# An antibody Fv against a Frigidibacter glutaredoxin domain-containing protein

The surface covered by the antibody ran from a charged helix, through a loop of small and hydrophobic residues, to a short strand and part of another helix. It belonged to a glutaredoxin domain-containing protein from Frigidibacter, and it offered basic and acidic side chains alongside exposed backbone. Every structure and outcome described here was predicted by computation, and none was measured.

Target sequence: MSHNHIELFTTPTCPDCVILKRWLEAQGLVYIERDLRNPGIAEEARRRTGLRIAPITIIDGKALWGPAADQIARLRPLIGVAHAD

Starting Fv: VH: EVQLQESGPSLVKPSQTLSLTCSVTGDSITDAVWSWIRKFPGNKLEYMGYIFVNGNTYYHPSLKSRISITRDTSKNQYYLQLNSVTTEDTATYYCARNFSNYWGQGTSVTVSS VL: DIVLTQSPATLSVTPGDSVSLSCRASQSVGTSLHWYQQKSHESPRLLIKYASTRASGIPSRFSGSGSGTDFTLSINSVETEDFGMYFCQQDKSDVRTFGGGTKLEIK

Predicted starting complex, target first:
């Protein structure tokens, strides 16, 4: 079982955030959730990525954004353990 | 692994445009923030600007009138253009992925008549 | 711009000495301060991120401390491979800036 350094920037009312969290948890992946309602967290996300809209996933210095389905497609090759068939 | 390589001219005349290319392998340039940094004679380092994951850019205010950072996602390259150069732009230029130890080797550029 | 002032400009030491390098910010950067090493003819290498967290692969003899405006990089028992330039860098603001550097050289 691998342990990835995953940060997920979310808001409480974000449907794609729920989808993405459930998918990550189903893969057995640990992540640190960052709440974009906190102005300091939102400003950090903007400084690090240029993005303001949840969900934003940071893994191994890469930033994935947009709908959960698109992010999941991009995550699969990055987390080889998640594709254990 | 991620690798970055700068390329471009080593000599540029005053008032011309300096153009550099950063070629990236092992990573998609749309998944990270990529920067141009330069080191002046005397070991002073300067962040010139960077391109965000969504393609938006940020430029150091002192350079904003003459700098452009762009990318070509199909070639996995990003670029620096610095217009109207003077001898004070003589430096070693680096491309780098922000928040990481992935840097190019650096390319020395001299601005001279 | 946030100005980072590093002192001393040059530090001459013998291998085995322990040293501290100072970085002072013109305004608070919280913990958004990072340390880089640059040896001759090499690209900068990230040593410490967010004031005190060692980057991957960095020996434990390197440590960082501080917050706000005053920061220290400590090297316990300097080794011959440690000689070179050390820069602090802040990213609290969009205008990311470096300090002027400290040269660590053999006595």

Antibody residues carry H: for the heavy chain or L: for the light chain and are numbered sequentially along each chain. Target residues have no prefix.

In the starting model, the heavy chain covered the target from R48 to L51 and most of the stretch from D60 to W65, and it also reached R74. The light chain met the helix at R46 and R47. Each candidate was made from the best design so far, called the baseline, and compared with it.

## 1. H:D31S

The CDR-H1 mutation H:D31S scored below the baseline. The aspartate had rested against K62, formed a salt bridge with R74 and shared a backbone hydrogen bond with A63. With serine, the Fv could not be placed reliably, so its new contacts were unknown. A short, neutral side chain plausibly offered too little to this basic patch.

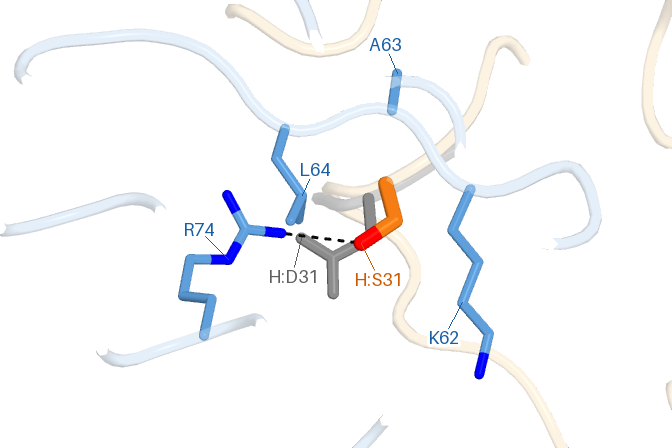
H:D31S beside K62, A63, L64 and R74, with the old side chain in gray, the new one in orange and target residues in blue. These views use one predicted model apiece and draw its polar contacts as dashes; the text goes by what most predictions agree on, which may be fewer bonds.

## 2. H:R97S

With H:R97S in CDR-H3, the candidate fell below the baseline. The arginine had hydrogen-bonded to the backbone of D60 and lain against G61, although it also brought a positive charge near K62. Serine made no lasting contact, and elsewhere L:K92 came close to the like-charged R47. The arginine's reach to the backbone seemed to be worth more than relief from repulsion at K62.

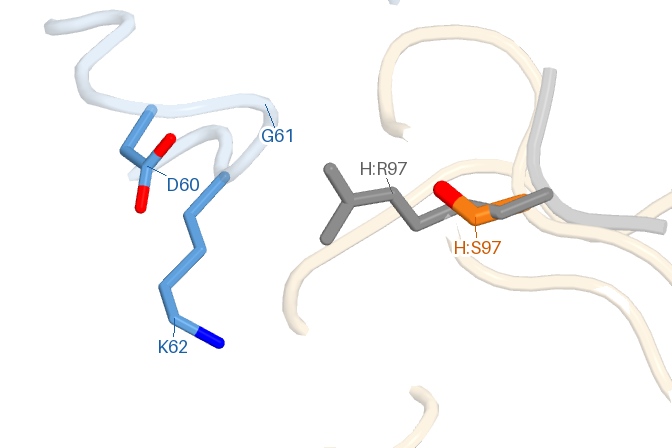
H:R97S with target residues D60, G61 and K62.

## 3. H:D31N and L:Y50W

Combining H:D31N with L:Y50W in CDR-L2 put the candidate far below the baseline. Asparagine kept roughly the shape of aspartate but lacked the charge that had paired with R74. Tryptophan enlarged a residue that had only grazed R48. No dependable arrangement of the complex emerged, and the loss could not be assigned to either mutation alone.

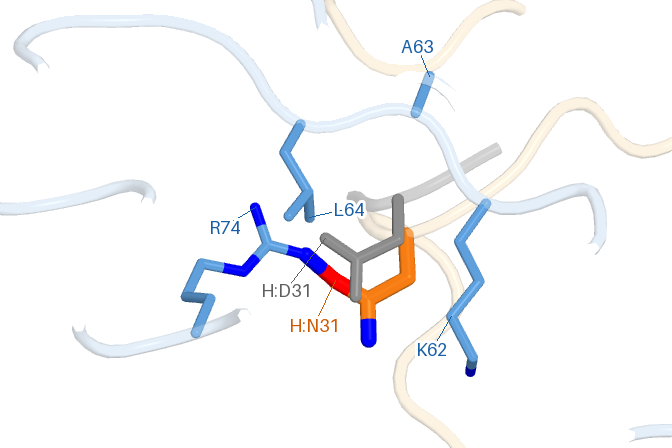
H:D31N with target residues K62, A63, L64 and R74.

## 4. H:D27I

H:D27I, in CDR-H1, scored far below the baseline. The aspartate had formed a salt bridge with K62 on the target strand, which the hydrocarbon side chain of isoleucine could not reproduce. The candidate's position on the target was uncertain, but the size of the drop suggested that this charge pair helped anchor the loop.

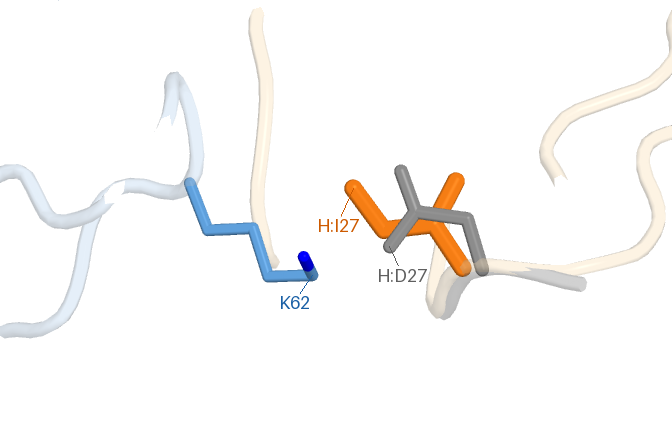
H:D27I next to target residue K62.

## 5. L:S32F

The candidate carrying L:S32F in CDR-L1 came in below the baseline. Serine had made no persistent contact, whereas phenylalanine leaned against E44, and L:Y50 gained a hydrogen bond to R48. These added contacts did not explain the decline. One possibility was that the nonpolar ring screened the E44 carboxylate from water without offering a hydrogen bond in return.

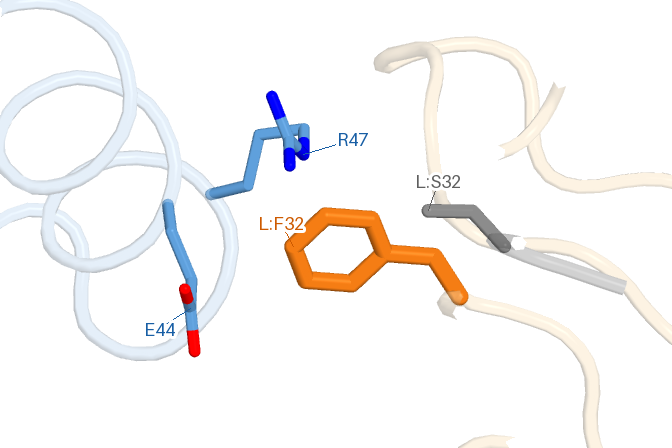
L:S32F with target residues E44 and R47.

## 6. H:F52R

Introducing H:F52R into CDR-H2 left the design far below the baseline. The phenyl ring had lain over T49 and G50, where the absence of a glycine side chain allowed a close approach. The arginine variant gave no trustworthy model of the interface. It probably suffered from exchanging a flat, nonpolar face for a positive charge near an arginine-rich helix.

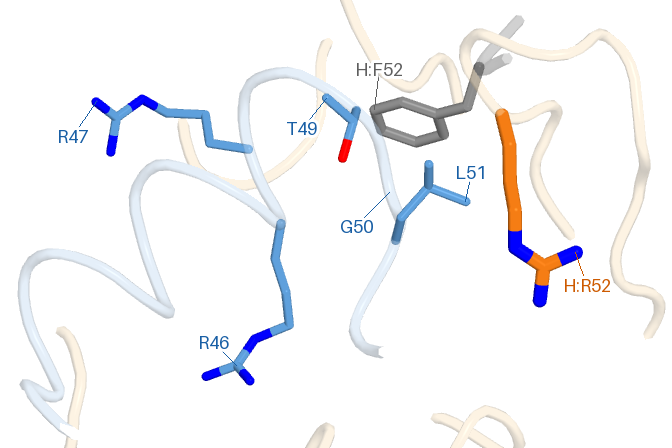
H:F52R with target residues R46, R47, T49, G50 and L51.

## 7. H:V33S

H:V33S, in CDR-H1, scored below the baseline. Valine had fitted against T49, while the serine variant could not be positioned with confidence. Because serine was smaller and more polar, a likely cause was the loss of a snug nonpolar contact with the threonine.

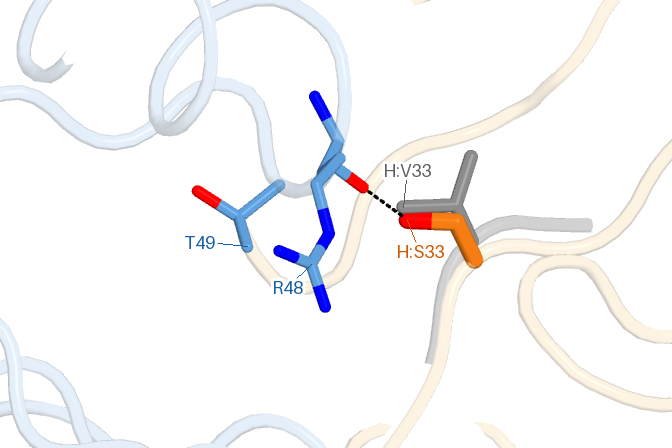
H:V33S beside target residues R48 and T49.

## 8. H:R97T

The CDR-H3 mutation H:R97T finished below the baseline. Its contacts could not be read, because the modelled complex was unreliable. Threonine, like serine, was probably too short to replace the arginine's hydrogen bond to the D60 backbone and its contact with G61.

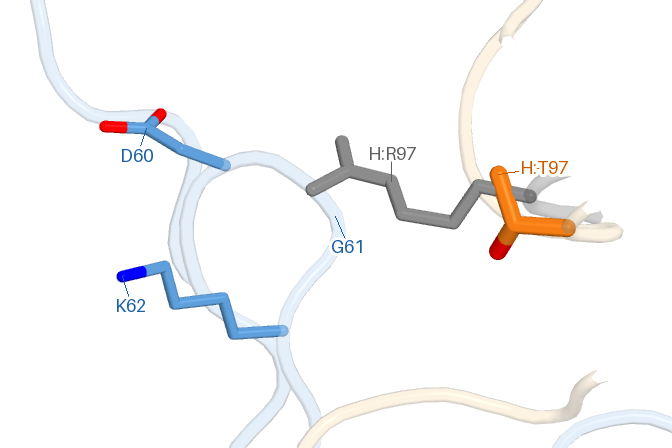
H:R97T with target residues D60, G61 and K62.

## 9. L:S32R

With L:S32R, the design scored far below the baseline. The original serine had stayed largely clear of the target, and no firm placement was found for the arginine variant. Although E44 offered a possible partner, R47 and R48 also lay nearby, and their repulsion may have dominated. The starting Fv remained the baseline.

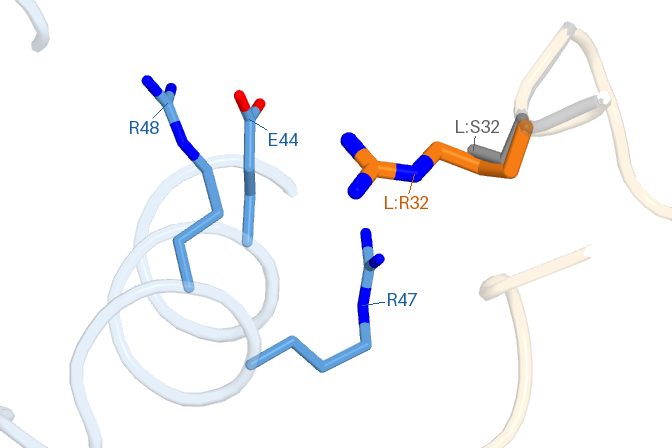
L:S32R laid onto the earlier design's pose, with target residues E44, R47 and R48.

## 10. L:S32Y

L:S32Y scored above the baseline and was carried forward. Where serine had lacked a steady partner, tyrosine both rested against E44 and hydrogen-bonded to it. Phenylalanine had reached the same residue without benefit, so the comparison pointed to the hydroxyl, which could satisfy a carboxylate that the ring partly covered.

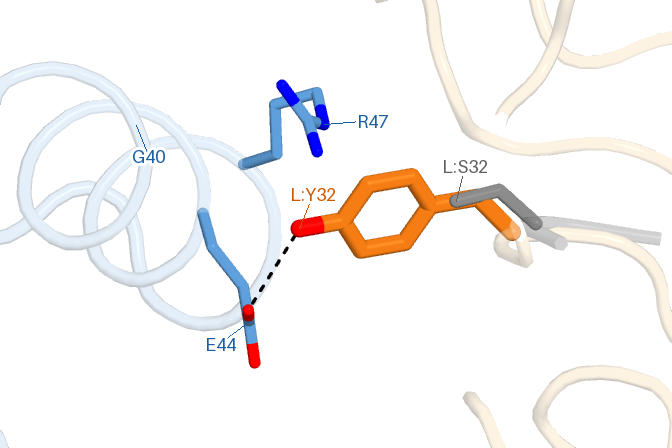
L:S32Y with target residues G40, E44 and R47.

## 11. L:Y32D

The mutation L:Y32D scored about level with the baseline, and tyrosine was retained. Aspartate gave up the contacts with E44 and formed a salt bridge with R47, while H:V53 lost touch with W65. The helix carried both charges near this position, and two quite different polar interactions apparently served about equally well.

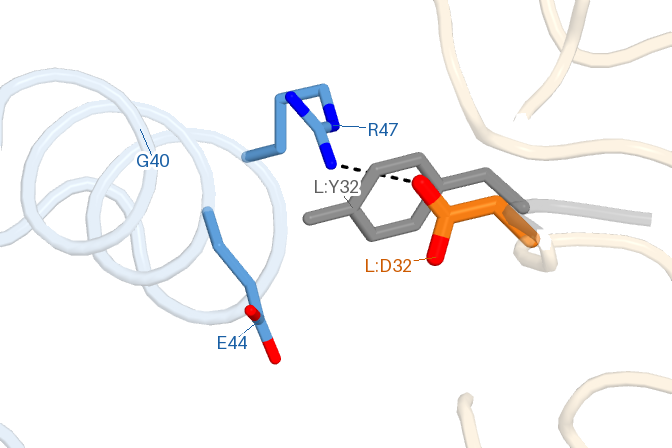
L:Y32D with target residues G40, E44 and R47.

## 12. H:D31Y

H:D31Y lifted the candidate above the baseline and was kept. In the preceding model, the aspartate had touched K62 and shared its backbone hydrogen bond with A63, but no longer showed the salt bridge to R74. Tyrosine preserved the K62 and A63 contacts, spread across L64, W65 and R74, and hydrogen-bonded to R74. Elsewhere, H:R97 no longer sat close to the charge of K62.

The site therefore did not require an acid. Tyrosine seemed to suit its mixed character, supplying a ring for the nonpolar surface and a polar group for the arginine.

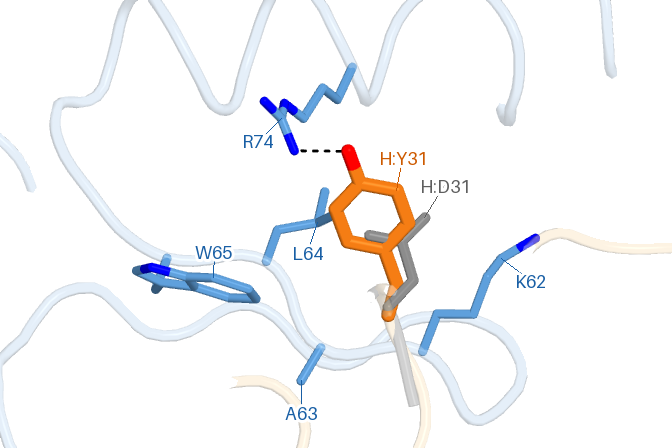
H:D31Y with target residues K62, A63, L64, W65 and R74.

## 13. L:D94G

In CDR-L3, L:D94G scored far below the baseline. The aspartate had formed a salt bridge with R46 despite lying near the acidic E43, whereas glycine only brushed R47. The backbone hydrogen bond between H:V53 and T49 also disappeared, as did the bond from L:R96 to the R47 backbone. Losses in both chains suggested that the salt bridge helped seat the whole Fv, although the flexibility of glycine may have contributed.

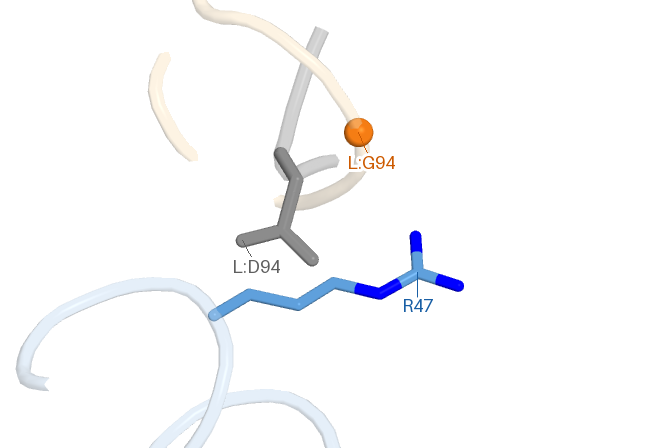
L:D94G near target residue R47, with the old binder laid onto the new pose.

## 14. H:Y31E

The H:Y31E candidate landed below the baseline. Glutamate kept the backbone bond to A63, touched L64 and R74, and formed a salt bridge with R74. It lost the tyrosine's contacts with K62 and W65, however, and H:R97 again approached the like-charged K62. Charge pairing apparently did not make up for the broader coverage of the ring.

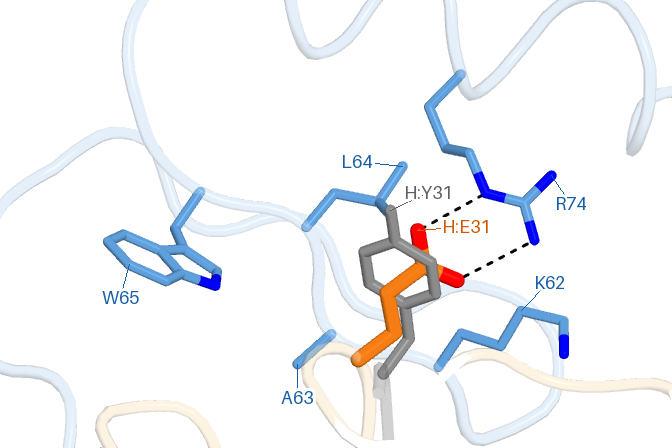
H:Y31E with target residues K62, A63, L64, W65 and R74.

## 15. H:N54T and H:F99G

Together, H:N54T in CDR-H2 and H:F99G in CDR-H3 scored above the baseline, and both were carried forward. In the preceding model, the asparagine had hydrogen-bonded to the G50 backbone and the phenylalanine had leaned on R48. Threonine only skimmed T49, G50 and L51, and glycine had no stable contact. The contacts thus did not account for the gain, and neither mutation was tested alone.

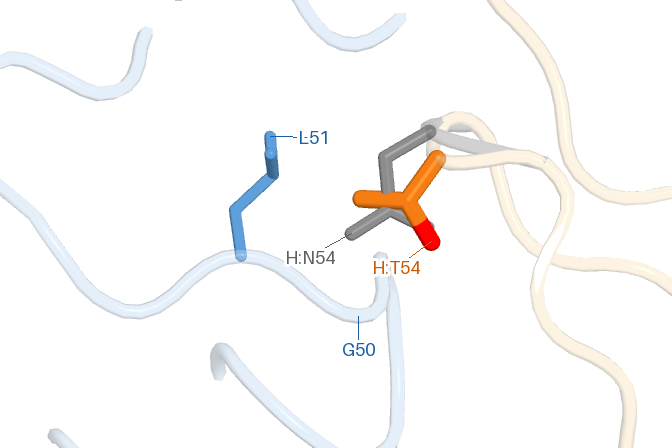
H:N54T beside target residues G50 and L51.

## 16. H:Y31R and L:R96W

Pairing H:Y31R with L:R96W in CDR-L3 sent the design far below the baseline. H:Y31 had covered L64, W65 and R74 and hydrogen-bonded to A63 and R74, while L:R96 had bonded to the R47 backbone. The new complex was too uncertain to interpret. Repulsion between H:R31 and R74 was plausible, as was loss of the R47 bond to a bulky tryptophan, but the effects could not be separated.

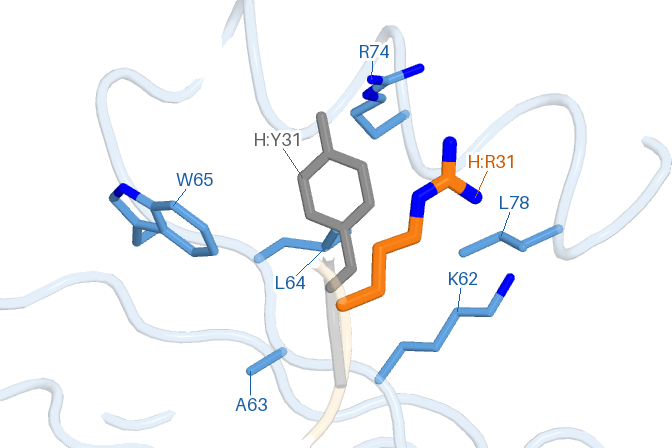
H:Y31R laid onto the earlier design's pose, with target residues K62, A63, L64, W65, R74 and L78.

## 17. L:Y32F

L:Y32F scored far below the baseline. The ring still lay against E44, but the hydrogen bond went with the hydroxyl. This agreed with the earlier phenylalanine candidate and strengthened the inference that covering E44 helped only when its carboxylate received a polar partner.

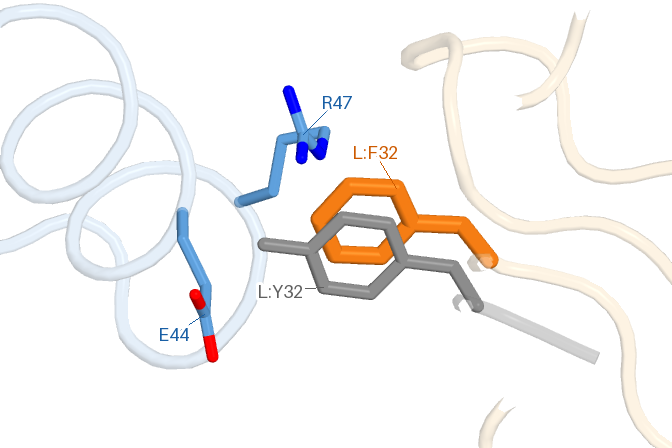
L:Y32F with target residues E44 and R47.

## The resulting design

The best design combined H:D31Y, H:N54T, H:F99G and L:S32Y. It scored far above the starting Fv, and its interface was predicted with confidence.

Final Fv: VH: EVQLQESGPSLVKPSQTLSLTCSVTGDSITYAVWSWIRKFPGNKLEYMGYIFVTGNTYYHPSLKSRISITRDTSKNQYYLQLNSVTTEDTATYYCARNGSNYWGQGTSVTVSS VL: DIVLTQSPATLSVTPGDSVSLSCRASQSVGTYLHWYQQKSHESPRLLIKYASTRASGIPSRFSGSGSGTDFTLSINSVETEDFGMYFCQQDKSDVRTFGGGTKLEIK

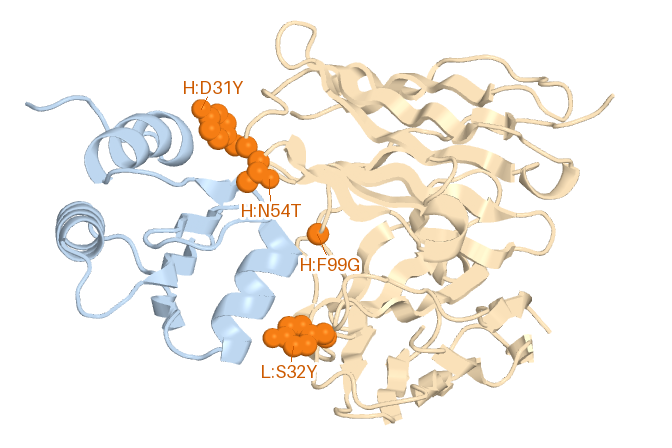
The whole final complex, with the target in pale blue, the binder in pale orange and side chains that differ from the start as orange spheres.

## What the target asked of a binder

Along the charged helix, the predictions favored matched polar partners. Light-chain position 32 did best with tyrosine bonded to E44, or about equally with aspartate paired to R47. L:D94 supplied an acid for R46. In the final model, L:R96 bonded to the R47 backbone, and L:D91 and L:K92 engaged that residue through their own backbones.

Over the central loop, the models favored nonpolar side chains, with H:V33 against T49 and H:F52 over T49 and G50. H:V53, which was never varied, bonded to the T49 backbone and touched L51 and W65. Around the strand, the preferred residues were an acid at H:D27 for K62, a long hydrogen-bond donor at H:R97 for the D60 backbone, and a polar aromatic at H:Y31 for L64, W65 and R74. H:T54 and H:G99 were supported only as a pair.

The predictions disfavored removing the acids facing K62 and R46, shortening H:V33 or H:R97, adding arginine beside the target's own arginines, and setting a purely nonpolar ring against E44. Extra contact alone was a poor guide to predicted binding, which appeared to depend more on whether each side chain suited the group it met.